# Editing an antibody Fv against a glyoxalase-like domain protein

A lone phenylalanine stood out at this site on the target, a glyoxalase-like domain protein from Actinomycetes. It sat on a helix, while the rest of the site was built from strands and loops that mixed charged, polar and aliphatic side chains. Nothing here was measured; all structures and outcomes were computed.

Target sequence: MAIHRMDNIAIVVNDLDHAITFFQALGLELEGRQMVSGEFVDQTLGMSGVRSEIALLHTPDGHSRLELTRYLNPLAQAASGNQPNTLGLHRIMFAVDDIHATIAELRPHGAELLGQVANYEDTYLLCYLRGPAGIIVALAEKIA

Starting Fv: VH: EVTLKESGPALVKPTQTLTLTCTFSGFPTDDIYSGIGWIRQPPGKALEWLANIYFIGEKEYNPSLKNRLTISKDTSKNQVVLTMTNMDPVDTATYYCARALLNYLLVWGQGTMVTVSS VL: DIQMTQSPSSLSASVGDRVTITCLASEDIKDSLAWYQQKPGKAPKLLIYAADNLQSGVPSRFSGSGSGTDYTLTISSLQPEDFATYYCQQALSLPLTFGGGTKVEIK

This is the structural model for those sequences.
């Protein structure tokens, strides 16, 4: 018995339009957007009366998917913290062709560097950005 | 190559139950966002969505027909079955199955014409 | 239920013409709109998903636009093989609903 793949990561957001725009500016492609409710959703979440709006995006190579979820009922709860050392999910990382151009594309959409673009042994450039719902979006560019 | 083919009777009498089978191939059935949808089209008229079944097991029915429709799957046979009870002449239509991704109908079968008459 | 209203119901145009077809939703469908082409006696074929995304293998003369309740399918230079009926479909919420169709006839 083995897993086949990491199928997707879901991010809960309050502003779905902004989150879609952010990840499209990063280079993801929107697959679709829809309302989600019903008995199946309630059973899988262990909740009742769930209503949410989702957007499904994928990377250009089609291998990775991101689900963005806005809860209409129940409303989203505030995150417990947003520091890199906060317990839980540290970051989601994307490989990019041009890290500086990508940062520039994301800044109008609220991206902020946590530190600076770092150079690892002249092989990679790396950075961490504050993204939608306060998550860390990491970028990596192979330079050699 | 993605293929879908509808099979079932061409003629059904009023009050009888229609059973249609969609046999499909060429795409994985372990994608949690994917499934099979059923759509019908009366002669010369617009398309009407009937039901979706997703490979994870979620089923969705058109509420106007919910008490007449049952959808099920057998992924080991690459088949989805739609059953529609109490057929009436107004249900005469071409019935299509299609590959669904979310609520989009990506690839359609050729359709099967079902006539309901005495 | 979200109602989808297409216009025009039919049109005639010449090869090379720019053709536009509109689809109005009864409420904001948040760009969750598909366009299908159906040739006589054939199954529908997906052209556009999520309002403006061209399906793989569809010629670039087809494009989708719009937002909110108002959406448009454009054929930039009509070809003889584009004789067909076109349908929009909202994909936001159940039940999934289609427009009434637009029949495109080549002069």
């Amino acid at each position: 018995m083995a897993i086949h793949r990491m199928d997707n990561i879901a991010i809960v957001v309050n502003d779905l339009d902004h989150a879609i725009t952010f990840f499209q500016a990063l280079g993801l492609e929107l697959e679709g957007r829809q309302m989600v409710s019903g008995e199946f959703v309630d059973q899988t979440l262990g909740m009742s009366g769930v209503r949410s709006e989702i957007a499904l995006l994928h990377t250009p190579d089609g291998h990775s998917r991101l689900e963005l979820t806005r809860y209409l009922n129940p409303l989203a709860q505030a995150a417990s913290g947003n520091q890199p050392n906060t317990l839980g999910l540290h970051r989601i990382m994307f490989a990019v062709d041009d890290i500086h151009a990508t940062i520039a594309e994301l800044r109008p959409h609220g991206a902020e560097l946590l530190g600076q673009v770092a150079n690892y042994e002249d092989t990679y450039l790396l950075c961490y950005l504050r993204g939608p719902a306060g998550i860390i979006v990491a970028l990596a560019e192979k330079i050699a | 190559e993605v293929t879908l083919k509808e099979s079932g009777p061409a003629l059904v009498k009023p009050t009888q139950t229609l059973t249609l089978t969609c046999t499909f191939s060429g795409f994985p059935t372990d994608d949690i966002y994917s499934g099979i949808g059923w759509i019908r089209q009366p002669p010369g008229k617009a398309l009407e969505w009937l039901a979706n079944i997703y490979f994870i097991g979620e089923k969705e029915y058109n509420p106007s027909l919910k008490n007449r429709l049952t959808i099920s799957k057998d992924t080991s046979k690459n088949q989805v079955v739609l059953t529609m009870t109490n057929m009436d002449p107004v249900d005469t239509a071409t019935y299509y199955c299609a590959r669904a991704l979310l609520n989009y109908l990506l690839v359609w079968g050729q359709g099967t014409m079902v006539t309901v008459s005495s | 239920d979200i109602q989808m209203t297409q216009s025009p119901s039919s049109l005639s145009a010449s090869v090379g013409d720019r053709v536009t077809i509109t689809c109005l939703a009864s409420e904001d469908i948040k760009d969750s709109l598909a366009w299908y082409q159906q040739k006589p006696g054939k199954a529908p074929k997906l052209l556009i998903y999520a309002a403006d995304n061209l399906q793989s293998g569809v010629p670039s003369r087809f494009s989708g636009s719009g937002s909110g309740t108002d959406y448009t399918l454009t054929i930039s230079s009509l070809q003889p093989e584009d004789f067909a009926t076109y349908y929009c479909q909202q994909a936001l919420s159940l039940p999934l609903t289609f427009g009434g169709g637009t029949k495109v006839e080549i002069k």

Binder residues carry a VH or VL label, and unlabelled residues belong to the target. Numbering runs sequentially along each chain.

In the starting model, CDR-H1 reached Arg5, Asn8, Leu56, Arg65 and Glu67, and CDR-H2 rested on Phe40. CDR-H3 and VL covered the strand from Glu31 to Met35. Each variant was built on the current lead, initially the starting Fv.

## 1. VL S32G

According to the prediction, VL S32G made the binder no better or worse at holding the target. VL Ser32, in CDR-L1, had hydrogen-bonded to the backbone of Arg33, whereas glycine, with no hydroxyl to offer, only grazed that residue. The bond apparently added little net benefit. The lead kept its serine.

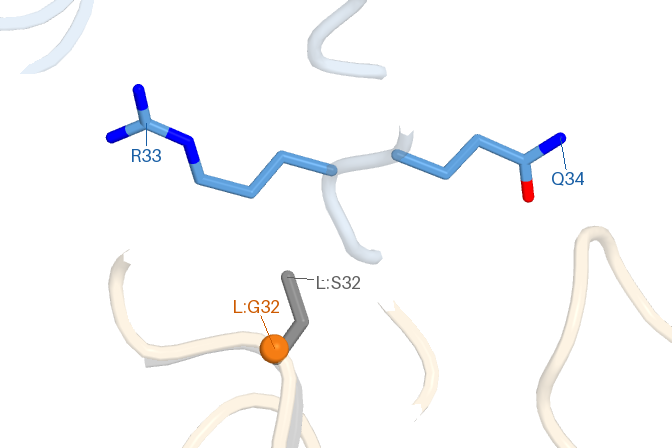
VL S32G beside target Arg33 and Gln34, with the old side chain in gray, the new one in orange and target residues in blue. Here and below, any dashes link polar atoms that lie close in one sampled model; the discussion ignores those that don't recur across predictions.

## 2. VH L101K

Given VH L101K, the binder was expected to bind no differently. VH Leu101, in CDR-H3, had hardly reached Glu31 or Arg65. Lysine formed a salt bridge with Glu31 but brought its positive charge close to Arg65. Nearby, VH Leu102 traded packing on Gln34 for Glu31, and VH Asn103 lost its hydrogen bonding to Gln34. The gains and losses may have cancelled, and the edit was not kept.

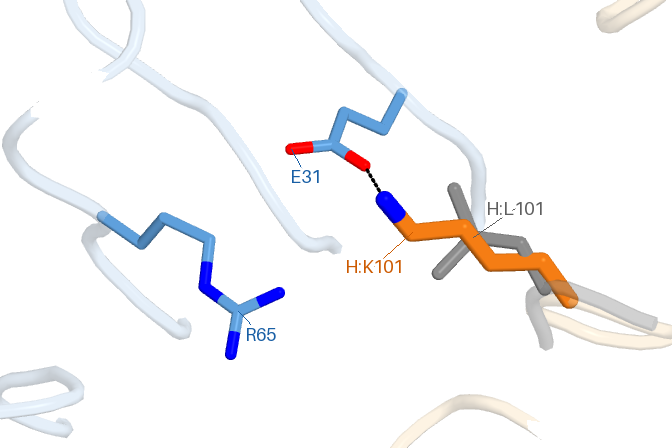
VH L101K with target Glu31 and Arg65.

## 3. VH D31E

My read on VH D31E was a probable loss in predicted affinity. Both acids made a salt bridge from CDR-H1 to Arg65, but with glutamate present, VH Tyr33 stopped packing against Arg65 and picked up Ile54. The extra methylene may have disturbed the local fit even though the charge was preserved. VH Asp31 stayed.

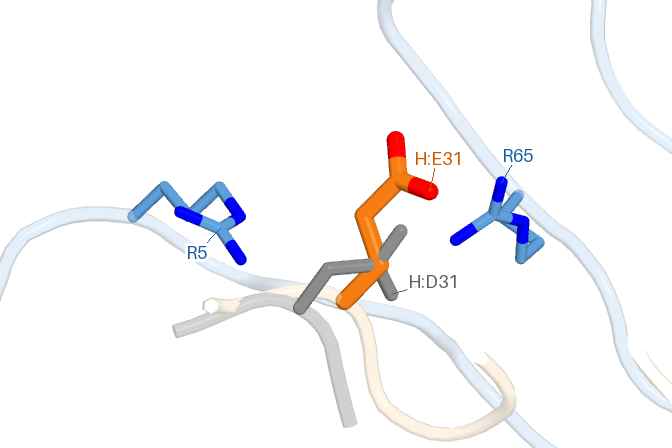
VH D31E near target Arg5 and Arg65.

## 4. VH E58D

The prediction had VH E58D holding the target about as well as the current lead. This CDR-H2 position lay against Phe40 with either acid, so the contact seemed to tolerate a shorter side chain. The edit was not carried forward.

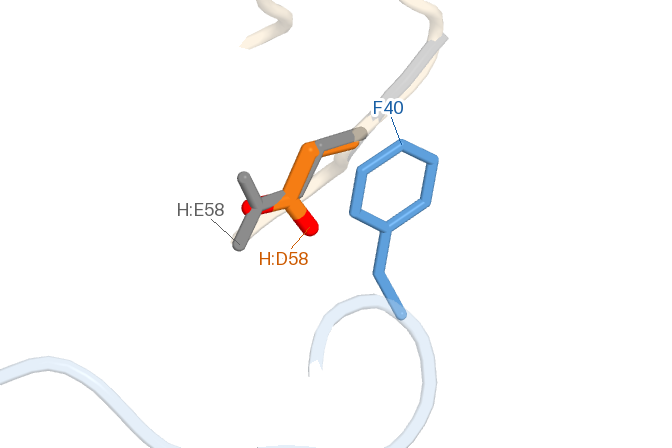
VH E58D next to target Phe40.

## 5. VH N103T

With VH N103T, binding was predicted to stay about the same. VH Asn103, in CDR-H3, had hydrogen-bonded to Gln34 through both backbone and side chain, while threonine made only glancing contact. Those bonds may have done little more than repay the cost of taking polar groups out of water. The lead was unchanged.

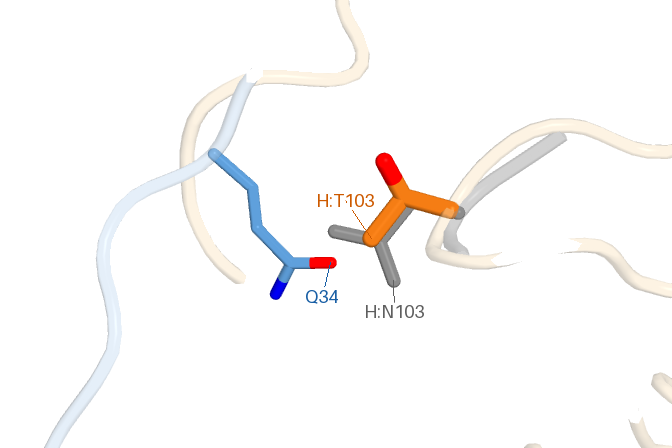
VH N103T alongside target Gln34.

## 6. VL S93D

I read VL S93D as a likely gain in computed affinity. Aspartate preserved the packing that this CDR-L3 serine had made against Met35 and added a salt bridge to Arg51. Gaining a complementary charge without giving up the existing contact was a plausible reason for the improvement. This variant became the current lead.

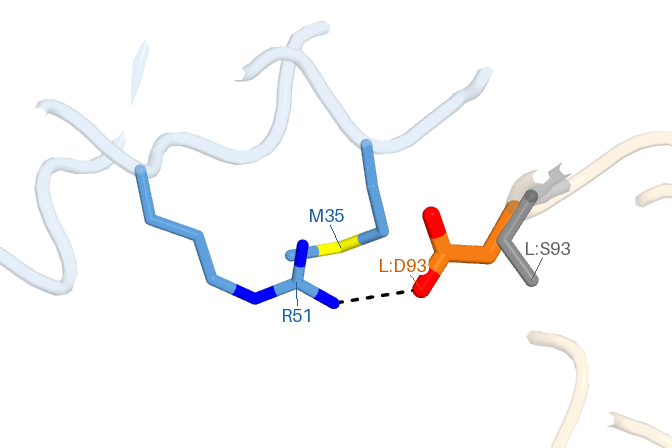
VL S93D with target Met35 and Arg51.

## 7. VL L92Y

By the prediction, VL L92Y made the binder better at holding the target. VL Leu92, also in CDR-L3, had rested on Gln34 and Met35, with a main-chain hydrogen bond to the Met35 backbone. Tyrosine retained all of that, extended the packing to Arg33 and Glu53, and hydrogen-bonded to Glu53.

A broad ring tipped with a hydroxyl seemed well suited to a surface of long side chains with a carboxylate at its edge. The edit joined VL S93D in the current lead.

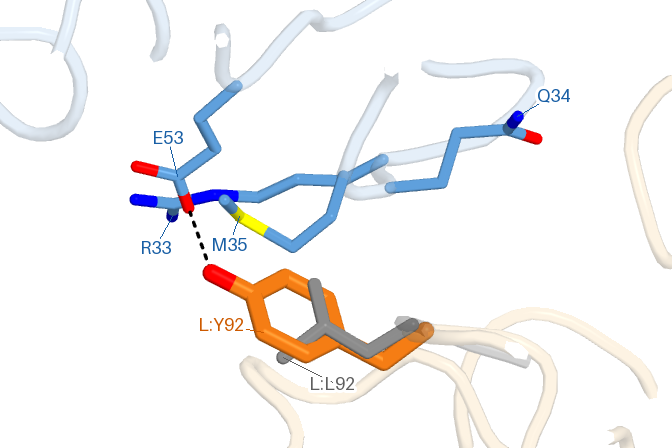
VL L92Y among target Arg33, Gln34, Met35 and Glu53.

## 8. VL Y92I

Given VL Y92I, the binder was expected to bind worse. Isoleucine kept the backbone bond to Met35 and still lay against Arg33 and Gln34, but it lost the packing on Met35 and all contact with Glu53. Hydrophobicity alone apparently could not replace tyrosine's reach and polar tip. VL Tyr92 was retained.

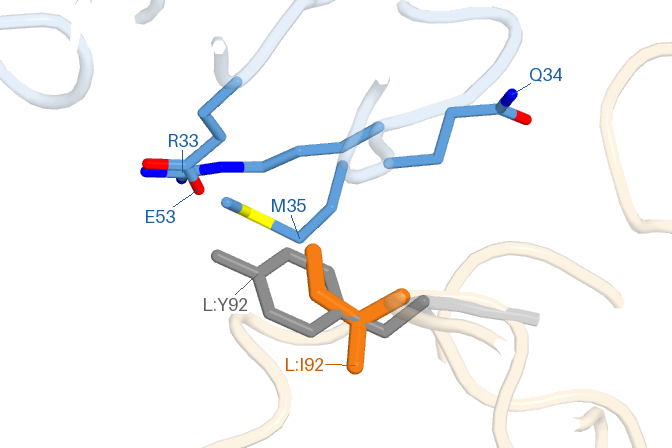
VL Y92I with target Arg33, Gln34, Met35 and Glu53.

## 9. VH L102H

For VH L102H, my read was a probable drop in modelled affinity. VH Leu102, in CDR-H3, had covered Gly32, Gln34 and Leu56. Histidine stayed on Gly32 and Leu56 but left Gln34, packing against and hydrogen-bonding to Glu31 instead. VH Asn103 also lost its backbone bond to Gln34.

Glycine and leucine offer a largely nonpolar patch, which probably suited an aliphatic side chain better than a polar ring. The lead kept leucine.

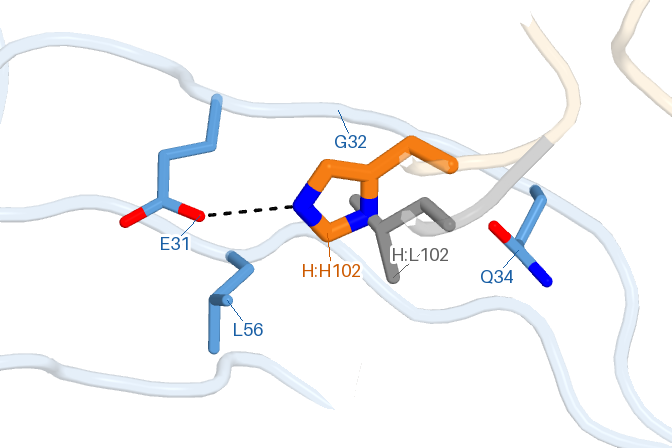
VH L102H beside target Glu31, Gly32, Gln34 and Leu56.

## 10. VL Y92S

According to the prediction, VL Y92S weakened the binder's hold. Serine preserved only the backbone bond to Met35. Elsewhere, VH Asn103 gained packing on Gln34, and VH Tyr104 settled against Gly32 and bonded to the Arg33 backbone. VL Lys30 lost both its packing and its like-charge proximity to Arg33. These shifts apparently did not make up for the missing tyrosine, and the edit was dropped.

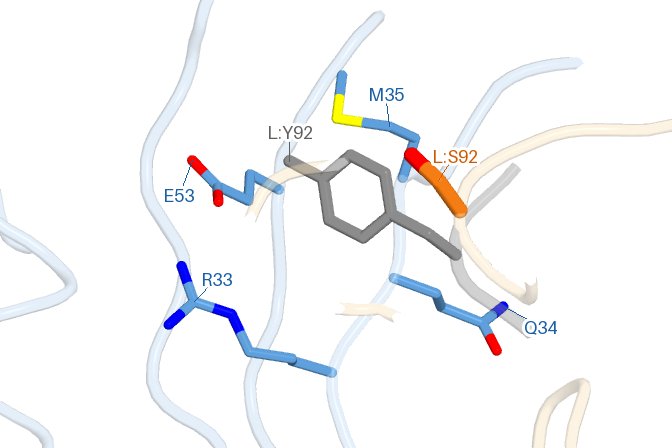
VL Y92S near target Arg33, Gln34, Met35 and Glu53.

## 11. VH I56M

With VH I56M, the binder was predicted to bind much as before. Branched isoleucine and flexible methionine both leaned on Phe40 from CDR-H2, suggesting that either supplied enough nonpolar surface for the ring. VH Ile56 remained in the lead.

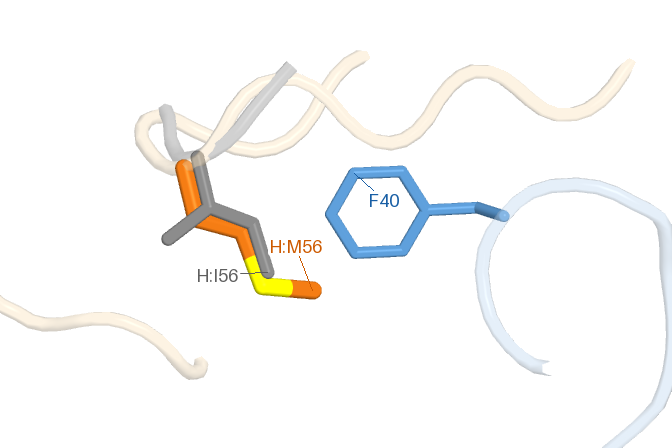
VH I56M beside target Phe40.

## 12. VH N103L

My read on VH N103L was a probable gain in predicted affinity. In the current lead, VH Asn103 had held Gln34 only through a backbone hydrogen bond. Leucine replaced that with packing against Gln34, and the salt bridge from VL Asp93 to Arg51 disappeared.

Covering glutamine's methylene groups may have been worth more than the polar contacts lost. That would also fit the neutral result for threonine, which scarcely reached Gln34. This variant became the current lead, with both VL edits retained.

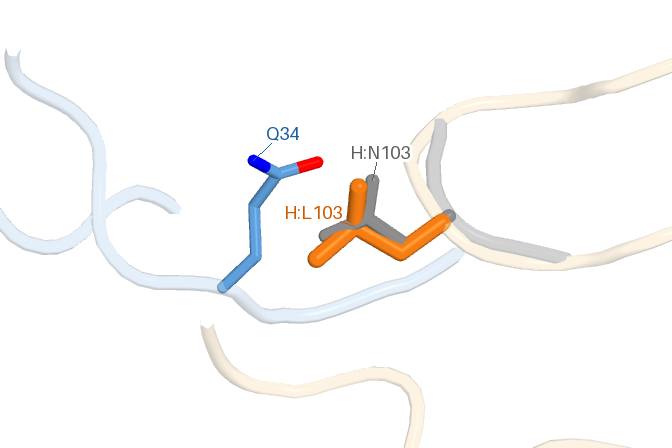
VH N103L with target Gln34.

## 13. VL K30R

The prediction left the binder no better or worse at holding the target after VL K30R. VL Lys30, in CDR-L1, had lain against Arg33 despite their shared positive charge. Arginine did the same and formed a salt bridge with Glu53, but it also approached Arg70. The added repulsion may have offset the attraction, and lysine stayed.

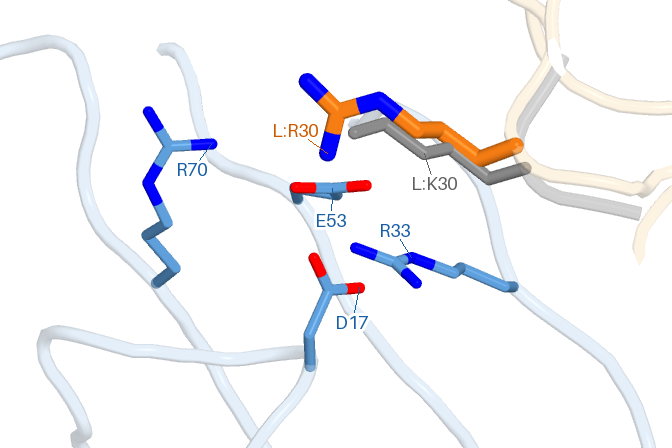
VL K30R with target Asp17, Arg33, Glu53 and Arg70.

## 14. VL Y92N

Given VL Y92N, the binder was expected to bind less well. Asparagine kept the backbone bond to Met35 but reproduced neither tyrosine's packing nor its hydrogen bond to Glu53. As with serine, a small polar group seemed unable to span this surface. The edit was discarded.

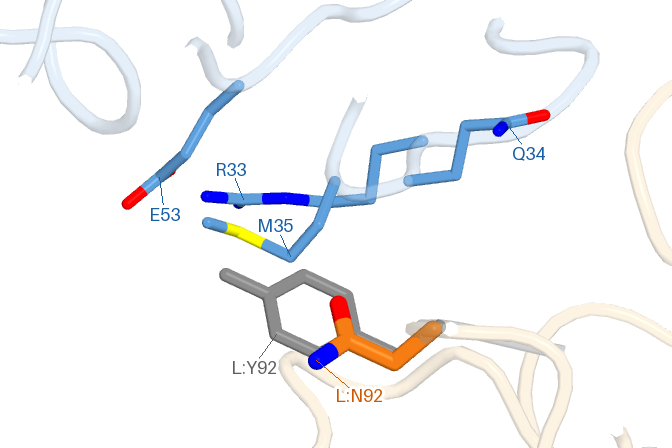
VL Y92N alongside target Arg33, Gln34, Met35 and Glu53.

## 15. VH D30Y

I read VH D30Y as probably making no real difference to computed affinity. VH Asp30, in CDR-H1, had engaged Arg5 through a salt bridge and a backbone hydrogen bond. Tyrosine packed against Arg5 instead. Arginine can pair with rings as well as acids, so this may have been an even trade. The lead kept aspartate.

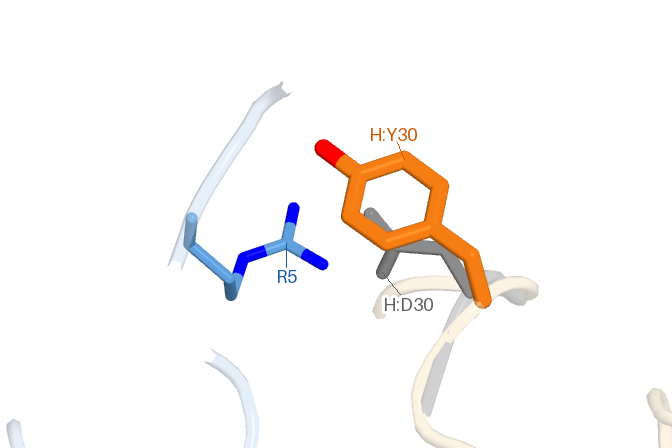
VH D30Y next to target Arg5.

## 16. VH Y33F

According to the prediction, VH Y33F left the binder's hold about the same. Phenylalanine maintained the CDR-H1 packing on Leu56 and Arg65 but lacked the hydroxyl that had bonded to Glu67. That bond therefore seemed dispensable. The edit was not adopted.

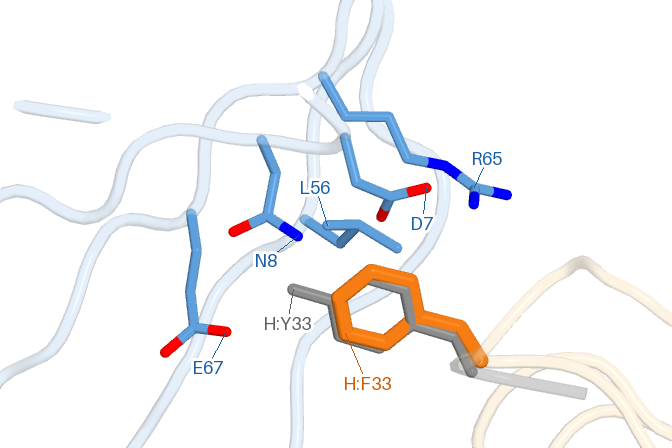
VH Y33F among target Asp7, Asn8, Leu56, Arg65 and Glu67.

## The final design and what the target wanted

The best design carried VL S93D + VL L92Y + VH N103L. It was predicted to be far better than the starting Fv, and its interface was modelled with confidence.

Final Fv: VH: EVTLKESGPALVKPTQTLTLTCTFSGFPTDDIYSGIGWIRQPPGKALEWLANIYFIGEKEYNPSLKNRLTISKDTSKNQVVLTMTNMDPVDTATYYCARALLLYLLVWGQGTMVTVSS VL: DIQMTQSPSSLSASVGDRVTITCLASEDIKDSLAWYQQKPGKAPKLLIYAADNLQSGVPSRFSGSGSGTDYTLTISSLQPEDFATYYCQQAYDLPLTFGGGTKVEIK

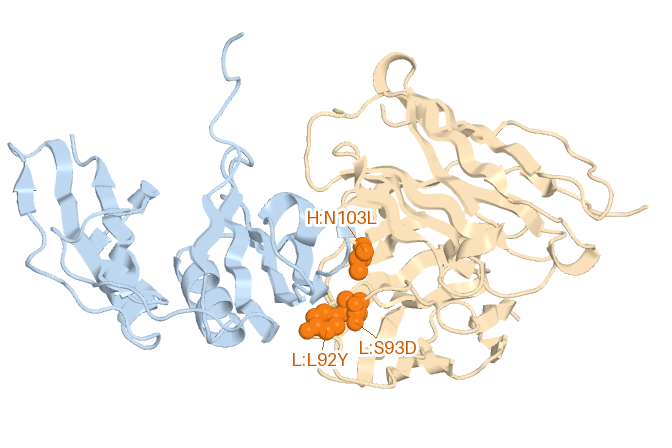
The whole final complex, with the target in pale blue, the binder in pale orange and the side chains changed from the start as orange spheres.

The predictions favored close side-chain coverage of the strand from Gly32 to Met35. At VL 92, that meant tyrosine, which spanned Arg33 to Met35 and reached Glu53. Leucine, isoleucine, serine and asparagine all fared worse despite making the same backbone bond. In CDR-H3, leucine was favored at both VH 102, over Gly32, Gln34 and Leu56, and VH 103, against Gln34. Aspartate was preferred to serine at VL 93, although its bridge to Arg51 was absent from the final model.

Around that core, the predictions favored the shorter acid at VH 31, facing Arg65. They tolerated either ring tried at VH 33 and conservative swaps beside Phe40.

The edits to avoid, on these predictions, were shrinking VL Tyr92, putting histidine at VH 102 and lengthening VH Asp31 to glutamate. New salt bridges brought no predicted benefit when they also placed a positive charge beside a target arginine.